Shaping an antibody to a DUF3489 domain

How does an antibody hold a surface crowded with charged and polar side chains? Such groups are content in water, so a binder that covers them must offer good partners or useful packing in exchange. That is the problem posed by this DUF3489 domain-containing protein from Alphaproteobacteria. All structures and binding effects described here are predicted by computation, and none has been measured in a laboratory.

Target: MSRLHLSEPETKSKMVTKQQTLIDMLKRQQGATLDEIVEATGWQKHTARGAMSGALKKRLGHLISSEKEERGRVYRIEEA

Starting antibody Fv: VH: EVQLQESGAELMKPGASVKISCKATGYTFTGYFIEWIKQRPGHSLEWIGEIFPHTGRTYYNEKVKGKVTFTADASSNTAYMQLSSLTSEDSAVYYCARKNSAIDYWGQGTTLTVSS VL: DIELTQSPATLSVTPGDSVSLSCRASQSVSVFLHWYQQKSHESPRLLIKYANKLESGIPSRFSGSGSGTDFTLSINSVETEDFGVYFCQQSGSSLATFGGGTKLDIK

Predicted starting complex, target first:
């Protein structure tokens, strides 16, 4: 019985996750469009939409609004 | 290919006004913000503001309030920046640029010299 | 306004050296930091967006890292065409601001 590497999963990364990037984008005063979210996270559009409706809204309780602006539909996190 | 072509260099006297043009080709002009950015010799880049050509909606840096006016002509794919009441502090290179999340395409710059 | 402080102001290197350029923000901008190159008598050119996303057409020797307030642009094995001034720019707020630049000079 041998184990090759046990140390790597134990260290927490300080890198910003894609989900945290989405949250940070939506908390900005200017918000974000779907295209901006895709570019910043590297997600596909359907993944970004699912993250907003699923993870942020349902699991984390964030209230997300959207509004048509000059550059497209802009999403923001509203205060609860 | 995306290109932004600015008007030529300007030599102006204090108190005058000038209008710099920025003609866009190679993309849907009305679909992206046009940014305006100032660079004085020996200084960093300074954001002046932006215009959305489809609606004509503008956003200005508070520091230039009353100094600049942006317009856009969708039929000619051209954005304009007018600077009024010129002083020596307005001597700089002025860039127009396209914003697509980040500022991805830049014009060649228009050199403005204001001298007495 | 969010101030960006770049260091060093000037960096003199020989082609083939590897370098790191620093950009620090006065408050967190998350990953909303972008890097531009400006060669003498030219317009700026976008290199890196969102701290670490390499722009299409930019050589892979360029890379970016960081988040929050501390960011780094790295050039692995500097080439002669890389000399010029490098600017960081933040989009964490609606008021875009630029750093003062780092001049990369040939030694």
């Amino acid at each position: 019985m041998s184990r090759l590497h046990l140390s790597e999963p134990e260290t927490k990364s300080k890198m910003v996750t894609k989900q945290q990037t989405l949250i940070d984008m939506l908390k900005r005063q200017q918000g974000a469009t779907l295209d901006e979210i895709v570019e910043a996270t590297g997600w596909q559009k359907h993944t970004a939409r699912g993250a907003m409706s699923g993870a942020l809204k349902k699991r984390l309780g964030h209230l997300i609004s959207s509004e048509k602006e000059e550059r497209g539909r802009v999403y923001r996190i509203e205060e609860a | 290919e995306v290109q932004l072509q600015e008007s030529g260099a300007e030599l102006m006297k204090p108190g005058a006004s000038v209008k710099i043009s920025c003609k866009a080709t190679g993309y849907t002009f009305t679909g992206y913000f046009i940014e305006w950015i100032k660079q004085r010799p020996g200084h960093s880049l300074e954001w002046i503001g932006e215009i959305f050509p489809h609606t004509g909606r503008t956003y200005y840096n508070e520091k230039v309030k009353g100094k600049v006016t942006f317009t856009a002509d969708a039929s000619s794919n051209t954005a304009y920046m007018q600077l009024s009441s010129l002083t020596s502090e307005d001597s700089a290179v002025y860039y127009c640029a396209r914003k697509n999340s980040a500022i991805d395409y830049w014009g060649q710059g228009t050199t403005l010299t204001v001298s007495s | 306004d969010i101030e960006l402080t770049q260091s060093p102001a000037t960096l003199s290197v020989t082609p083939g050296d590897s370098v790191s350029l620093s950009c620090r923000a006065s408050q967190s901008v998350s990953v909303f930091l972008h890097w531009y190159q400006q060669k003498s008598h030219e317009s700026p050119r976008l290199l890196i967006k969102y701290a670490n996303k390499l722009e299409s057409g930019i050589p892979s020797r360029f890379s970016g890292s960081g988040s929050g307030t501390d960011f780094t642009l790295s050039i692995n094995s500097v080439e002669t065409e890389d000399f010029g001034v490098y600017f960081c720019q933040q989009s964490g707020s609606s008021l875009a601001t630029f750093g003062g630049g780092t001049k990369l000079d040939i030694k």

H: and L: mark the antibody's heavy and light chains, each numbered sequentially, and unprefixed residues belong to the target. The site includes two helices, one carrying T21, D24 and M25 and the other D35, E36, E39 and A40, plus loops at R28–Q30 and E69–R71. Each candidate is built on, and compared with, the best design so far, called the reference.

1. Problem: What does H:R57N + H:Y59R do in CDR-H2? Solution: It underperforms in silico. In the reference, H:R57 forms a salt bridge with E70, and H:Y59 hydrogen-bonds to the same glutamate. The candidate has no reliable placement, so moving the arginine along the loop apparently cannot replace that pair.

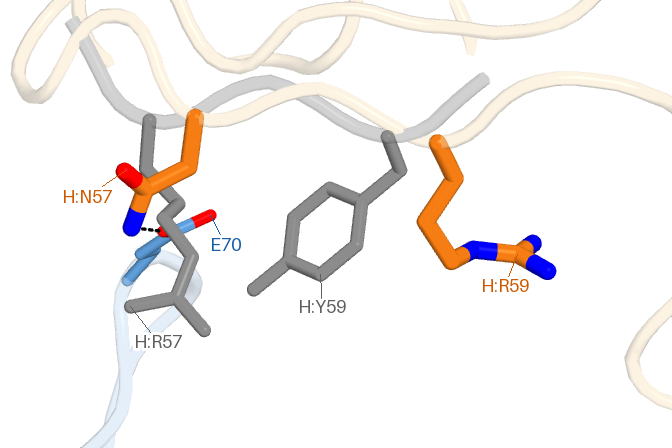
H:R57N + H:Y59R near E70, with old side chains gray, new ones orange and target residues blue. Here and below, any dashes link polar atoms that lie close in one sampled model; only those that persist from model to model count as bonds in the text.

2. Problem: How does L:Y50H + L:S91K, in CDR-L2 and CDR-L3, compare? Solution: Predicted binding is about level, and the reference stays. The antibody sits differently, with histidine hydrogen-bonding to E39 where tyrosine rested against E39 and A40. The lysine only grazes E39, whereas L:S91 made backbone hydrogen bonds to R28 and Q30.

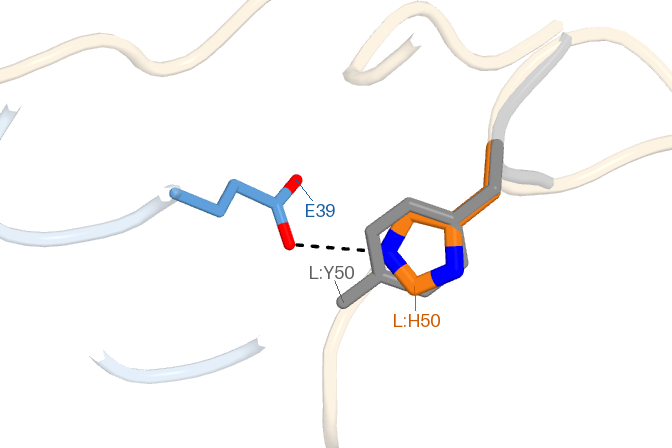
L:Y50H near E39, with the old binder superimposed on the new pose.

3. Problem: What follows from L:F32M + L:S93R, in CDR-L1 and CDR-L3? Solution: This is a poorer predicted binder. The reference lays L:F32 across D24, M25 and R28 and bonds the L:S93 backbone to Q30, while the candidate's position is uncertain. Flexible methionine may pack less well, or the added arginine may repel R28.

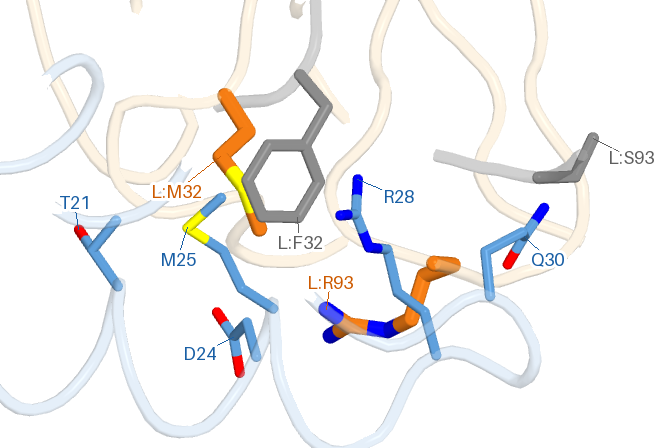
L:F32M + L:S93R beside T21, D24, M25, R28 and Q30.

4. Problem: What if those loops carry L:V31G + L:G92E? Solution: The candidate underperforms in silico, with no dependable binding geometry. Glycine removes the side chain that meets V16, and glutamate adds bulk and charge where L:G92 skims R28 and Q30. Either could be responsible.

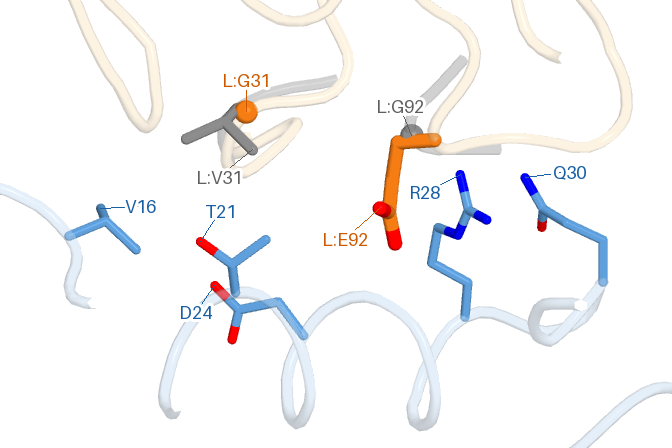
L:V31G + L:G92E near V16, D24, R28 and Q30, overlaid on the reference pose.

5. Problem: How does H:F33Y + L:V29I fare, in CDR-H1 and CDR-L1? Solution: It outperforms by a wide margin in silico and becomes the reference. Tyrosine keeps the ring against R71 and adds packing and a hydrogen bond with E70, although E70 loses its contact with H:T55 and its salt bridge with H:R57. Neither residue at L:29 steadily touches the target. The tyrosine is the visible explanation, but its share is not isolated.

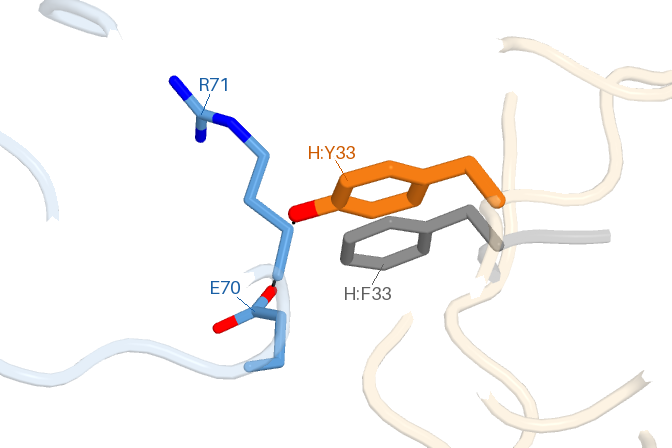
H:F33Y beside E70 and R71.

6. Problem: What comes of H:F52S + L:S91A, in CDR-H2 and CDR-L3? Solution: A poorer predicted binder results. Serine hydrogen-bonds to E70, and H:H54 now meets that residue, but the H:F52 ring's packing on E70 and R71 goes, as does the H:Y33 contact with R71. Alanine preserves the backbone bonds to R28 and Q30, suggesting that the cost lies around R71.

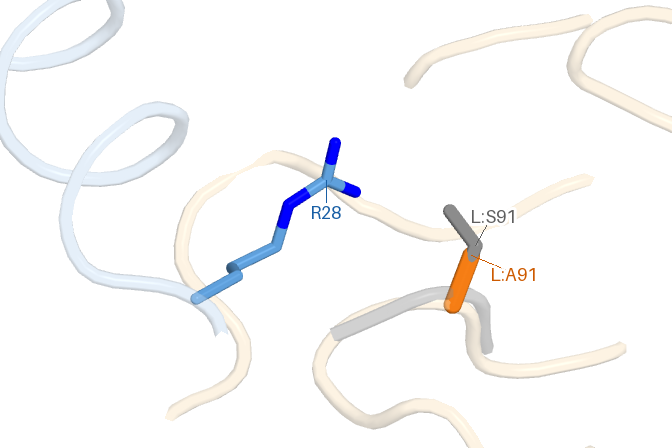
L:S91A beside R28.

7. Problem: Where does H:G31S + H:S101F, in CDR-H1 and CDR-H3, lead? Solution: To a far better predicted binder, and both replacements carry forward. H:S101 only brushed E36 and E39, whereas phenylalanine lies against D35, E36 and E39. Acidic side chains have carbon stems that a ring can cover, which plausibly helps here. H:Y59 also gains packing on E70, while H:31 makes no steady contact before or after.

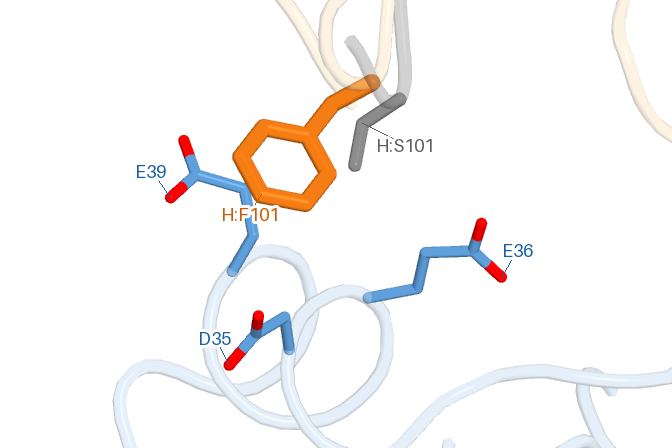
H:S101F beside D35, E36 and E39.

8. Problem: What is the effect of L:S30T + L:G92A, in CDR-L1 and CDR-L3? Solution: The pair underperforms heavily in silico, and no trustworthy complex emerges. L:S30 nestles against D24 and hydrogen-bonds to it, while L:G92 lies at the edge of R28 and Q30. Each replacement adds just a methyl group, so space may be tight at one site.

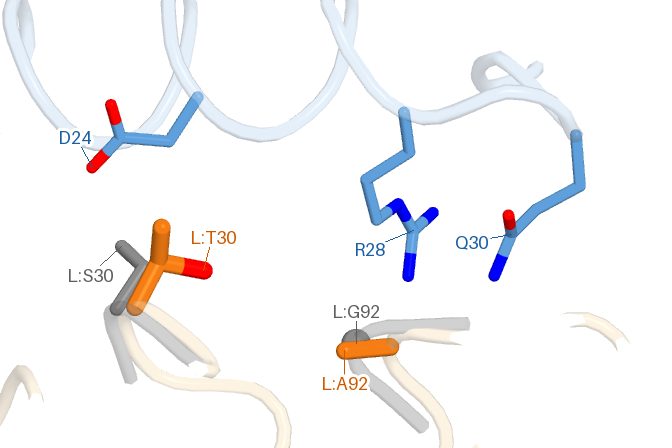
L:S30T + L:G92A near D24, R28 and Q30, overlaid on the reference pose.

9. Problem: What happens with H:F52D + L:F32L, in CDR-H2 and CDR-L1? Solution: It outperforms in silico and is the new reference. The antibody shifts, and leucine covers T21, D24 and M25 in place of D24, M25 and R28. H:Y33 trades E70 for a hydrogen bond to E69, H:E50 bonds to Q30, and H:H54 meets E70 as H:Y59 loses its bond there. Aspartate gives up the ring's packing and sits near like-charged E69, so the benefit probably comes from the overall rearrangement.

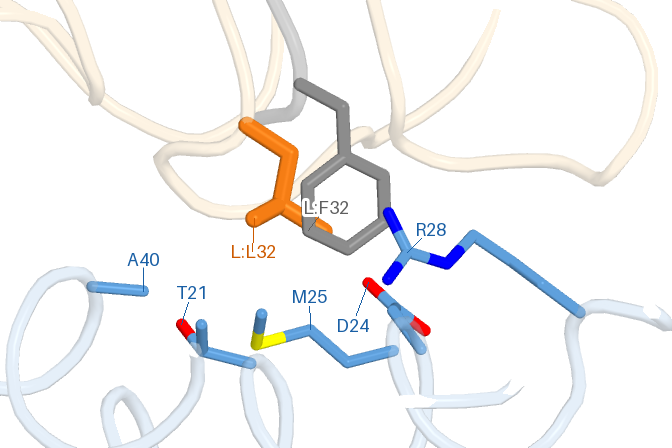
L:F32L among T21, D24, M25, R28 and A40.

10. Problem: How does CDR-H2 respond to H:R57D + H:Y59Q? Solution: The candidate is a much poorer predicted binder. H:R57 now lies near R76, so an acid might seem attractive, yet the model finds no convincing arrangement. Aspartate could be repelled by nearby E69, and glutamine lacks the ring that H:Y59 sets against Q29 and Q30.

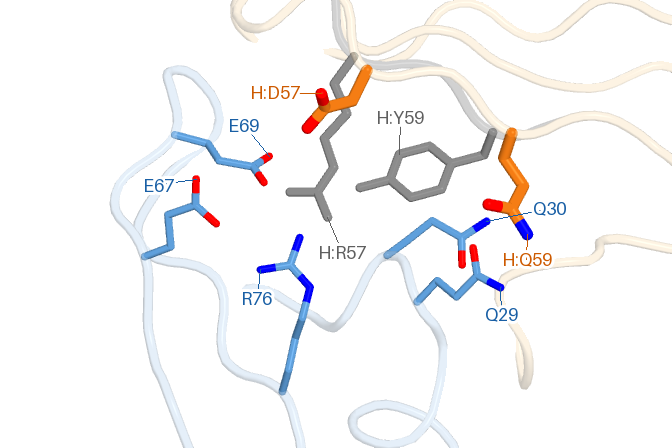
H:R57D + H:Y59Q near Q29, Q30, E67, E69 and R76, overlaid on the reference pose.

11. Problem: What about H:Y33F + L:G92D, in CDR-H1 and CDR-L3? Solution: It underperforms sharply in silico, with its placement unresolved. Phenylalanine lacks the hydroxyl that bonds to E69, and aspartate brings negative charge where glycine grazes D24 and R28. This pair cannot separate the two effects.

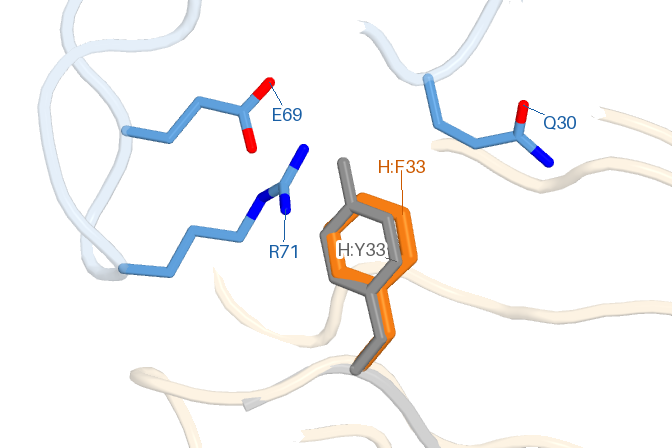
H:Y33F near Q30, E69 and R71, overlaid on the reference pose.

12. Problem: What do the light-chain loops make of L:S28T + L:S93T? Solution: Predicted binding holds roughly steady, and neither replacement is kept. L:28 loses a faint contact with D24, and L:93 still just reaches R28. These peripheral positions seem to have room for a methyl group.

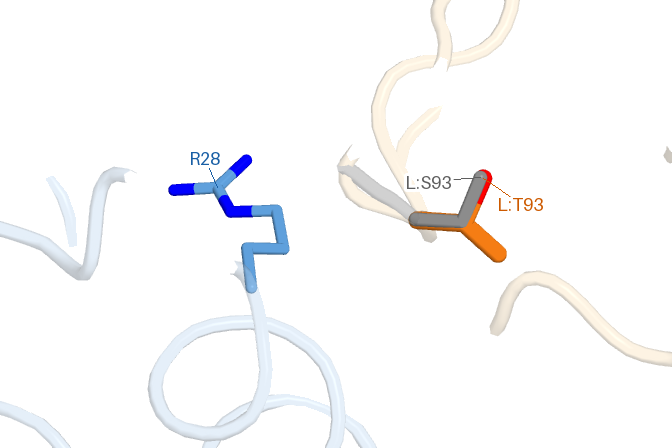
L:S93T beside R28.

13. Problem: How does H:R57L + L:S93H, in CDR-H2 and CDR-L3, perform? Solution: It is a far poorer predicted binder. Leucine removes the like-charge pairing with R76 but makes no lasting contact, and histidine skims R28 as serine did. H:Y33 gains packing on Q30 and loses its E69 bond. Arginine may help offset the acids nearby, though the contacts do not establish this.

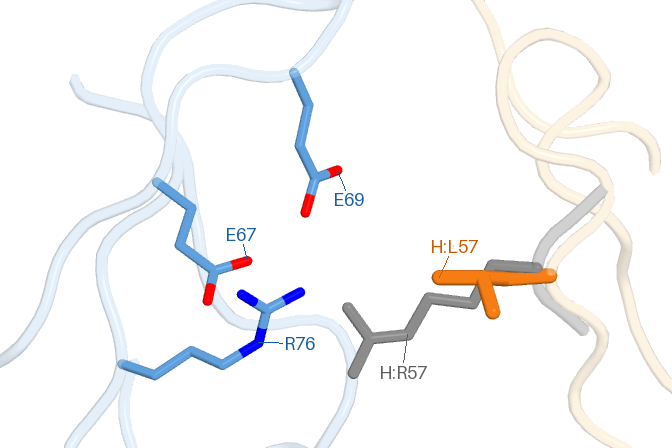
H:R57L near E67, E69 and R76.

14. Problem: What changes with H:H54S + L:G92A, in CDR-H2 and CDR-L3? Solution: The two designs are comparable in silico, so the reference stands. Serine touches E70 without histidine's hydrogen bond, H:Y33 gains a bond to R71, and L:L32 slips off D24. Alanine, like glycine, hardly meets D24 and R28. Its tolerance here casts suspicion on L:S30T in candidate 8, although the pose has since shifted.

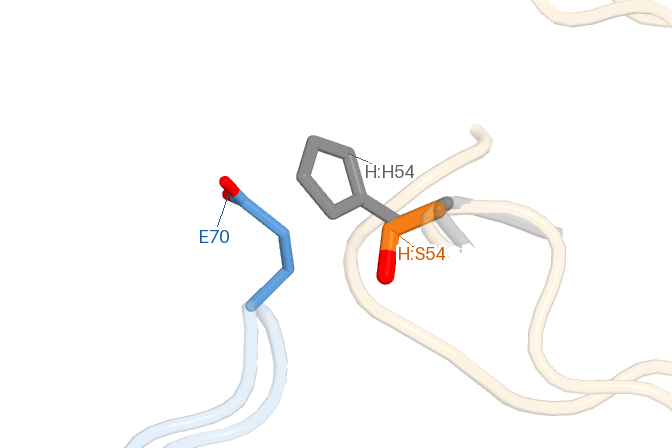
H:H54S beside E70.

15. Problem: What does H:Y33L + L:I29V yield, in CDR-H1 and CDR-L1? Solution: An essentially equal predicted binder, which is not adopted. Leucine keeps the R71 packing without the E69 bond, and L:29 remains marginal at D24. H:E50 gains packing on Q30 and H:Y59 a bond to R76, while L:L32 leaves D24. The hydroxyl thus looks dispensable here, making L:G92D the likelier cause in candidate 11.

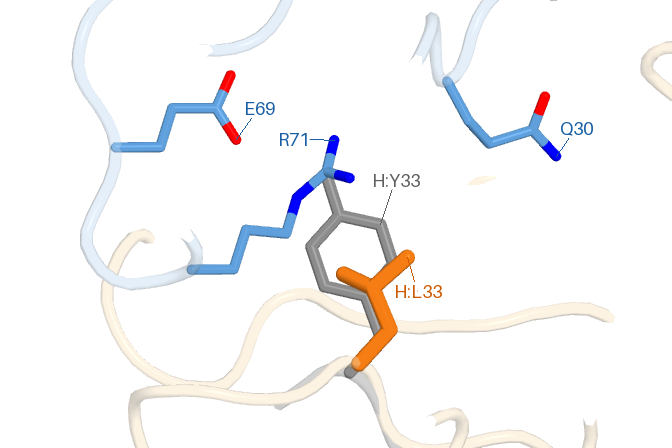
H:Y33L near Q30, E69 and R71.

16. Problem: What results from H:Y59Q + H:F101K, in CDR-H2 and CDR-H3? Solution: It underperforms greatly in silico and settles into no credible complex. Lysine would complement D35, E36 and E39 in charge, but the candidate sacrifices both the ring covering them and the ring against Q29 and Q30. H:Y59Q also appears in candidate 10, so lysine cannot take the blame alone.

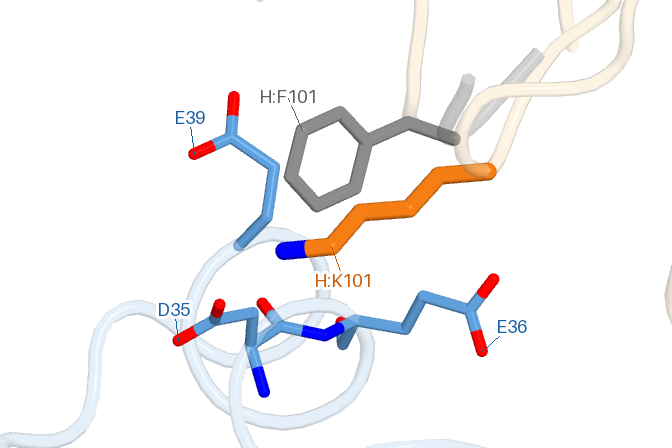
H:F101K near D35, E36 and E39, overlaid on the reference pose.

17. Problem: How does H:S31G + L:S94Y, in CDR-H1 and CDR-L3, turn out? Solution: It is a substantially poorer predicted binder. Tyrosine retains the packing on Q29 and the backbone bond to Q30 but loses serine's hydrogen bond to the Q29 backbone. That bond may need a short side chain. H:31 stays at the fringe of E70 and R71, though glycine could loosen its loop.

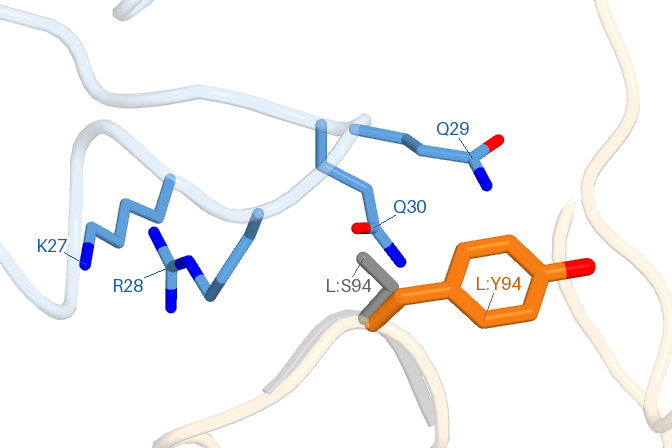
L:S94Y beside K27, R28, Q29 and Q30.

The best design overall is candidate 9, a far better predicted binder than the start, with a confidently modelled interface. It carries H:G31S + H:F33Y + H:F52D + H:S101F + L:V29I + L:F32L.

Final antibody Fv: VH: EVQLQESGAELMKPGASVKISCKATGYTFTSYYIEWIKQRPGHSLEWIGEIDPHTGRTYYNEKVKGKVTFTADASSNTAYMQLSSLTSEDSAVYYCARKNFAIDYWGQGTTLTVSS VL: DIELTQSPATLSVTPGDSVSLSCRASQSISVLLHWYQQKSHESPRLLIKYANKLESGIPSRFSGSGSGTDFTLSINSVETEDFGVYFCQQSGSSLATFGGGTKLDIK

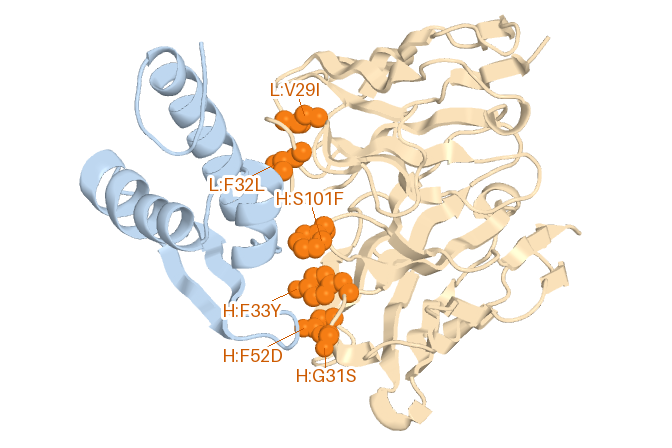
The final complex, with the target pale blue, the binder pale orange and side chains that differ from the start as orange spheres.

What does this target want? The predictions favor packing over its helices: an aromatic ring at H:101 against D35, E36 and E39, leucine at L:32 against T21, D24 and M25, and L:Y50 against M25, E39 and A40, with framework L:K49 forming a salt bridge to E39. On the loops, they favor tyrosine or leucine at H:33 against R71 and tyrosine at H:59 against Q29 and Q30. Small serines supply hydrogen bonds, from L:30 to D24, from the L:91 backbone to R28 and from L:94 to Q29 and Q30.

The predictions discourage acids at L:92, large side chains at L:93 or L:94, and replacing L:S30, H:R57 or H:Y59, though every replacement was tried with a partner, so these remain inferences. Charge matching alone is a poor guide here: the best model tolerates H:D52 near E69 and H:R57 near R76, and the largest predicted gains come with neutral aromatic side chains.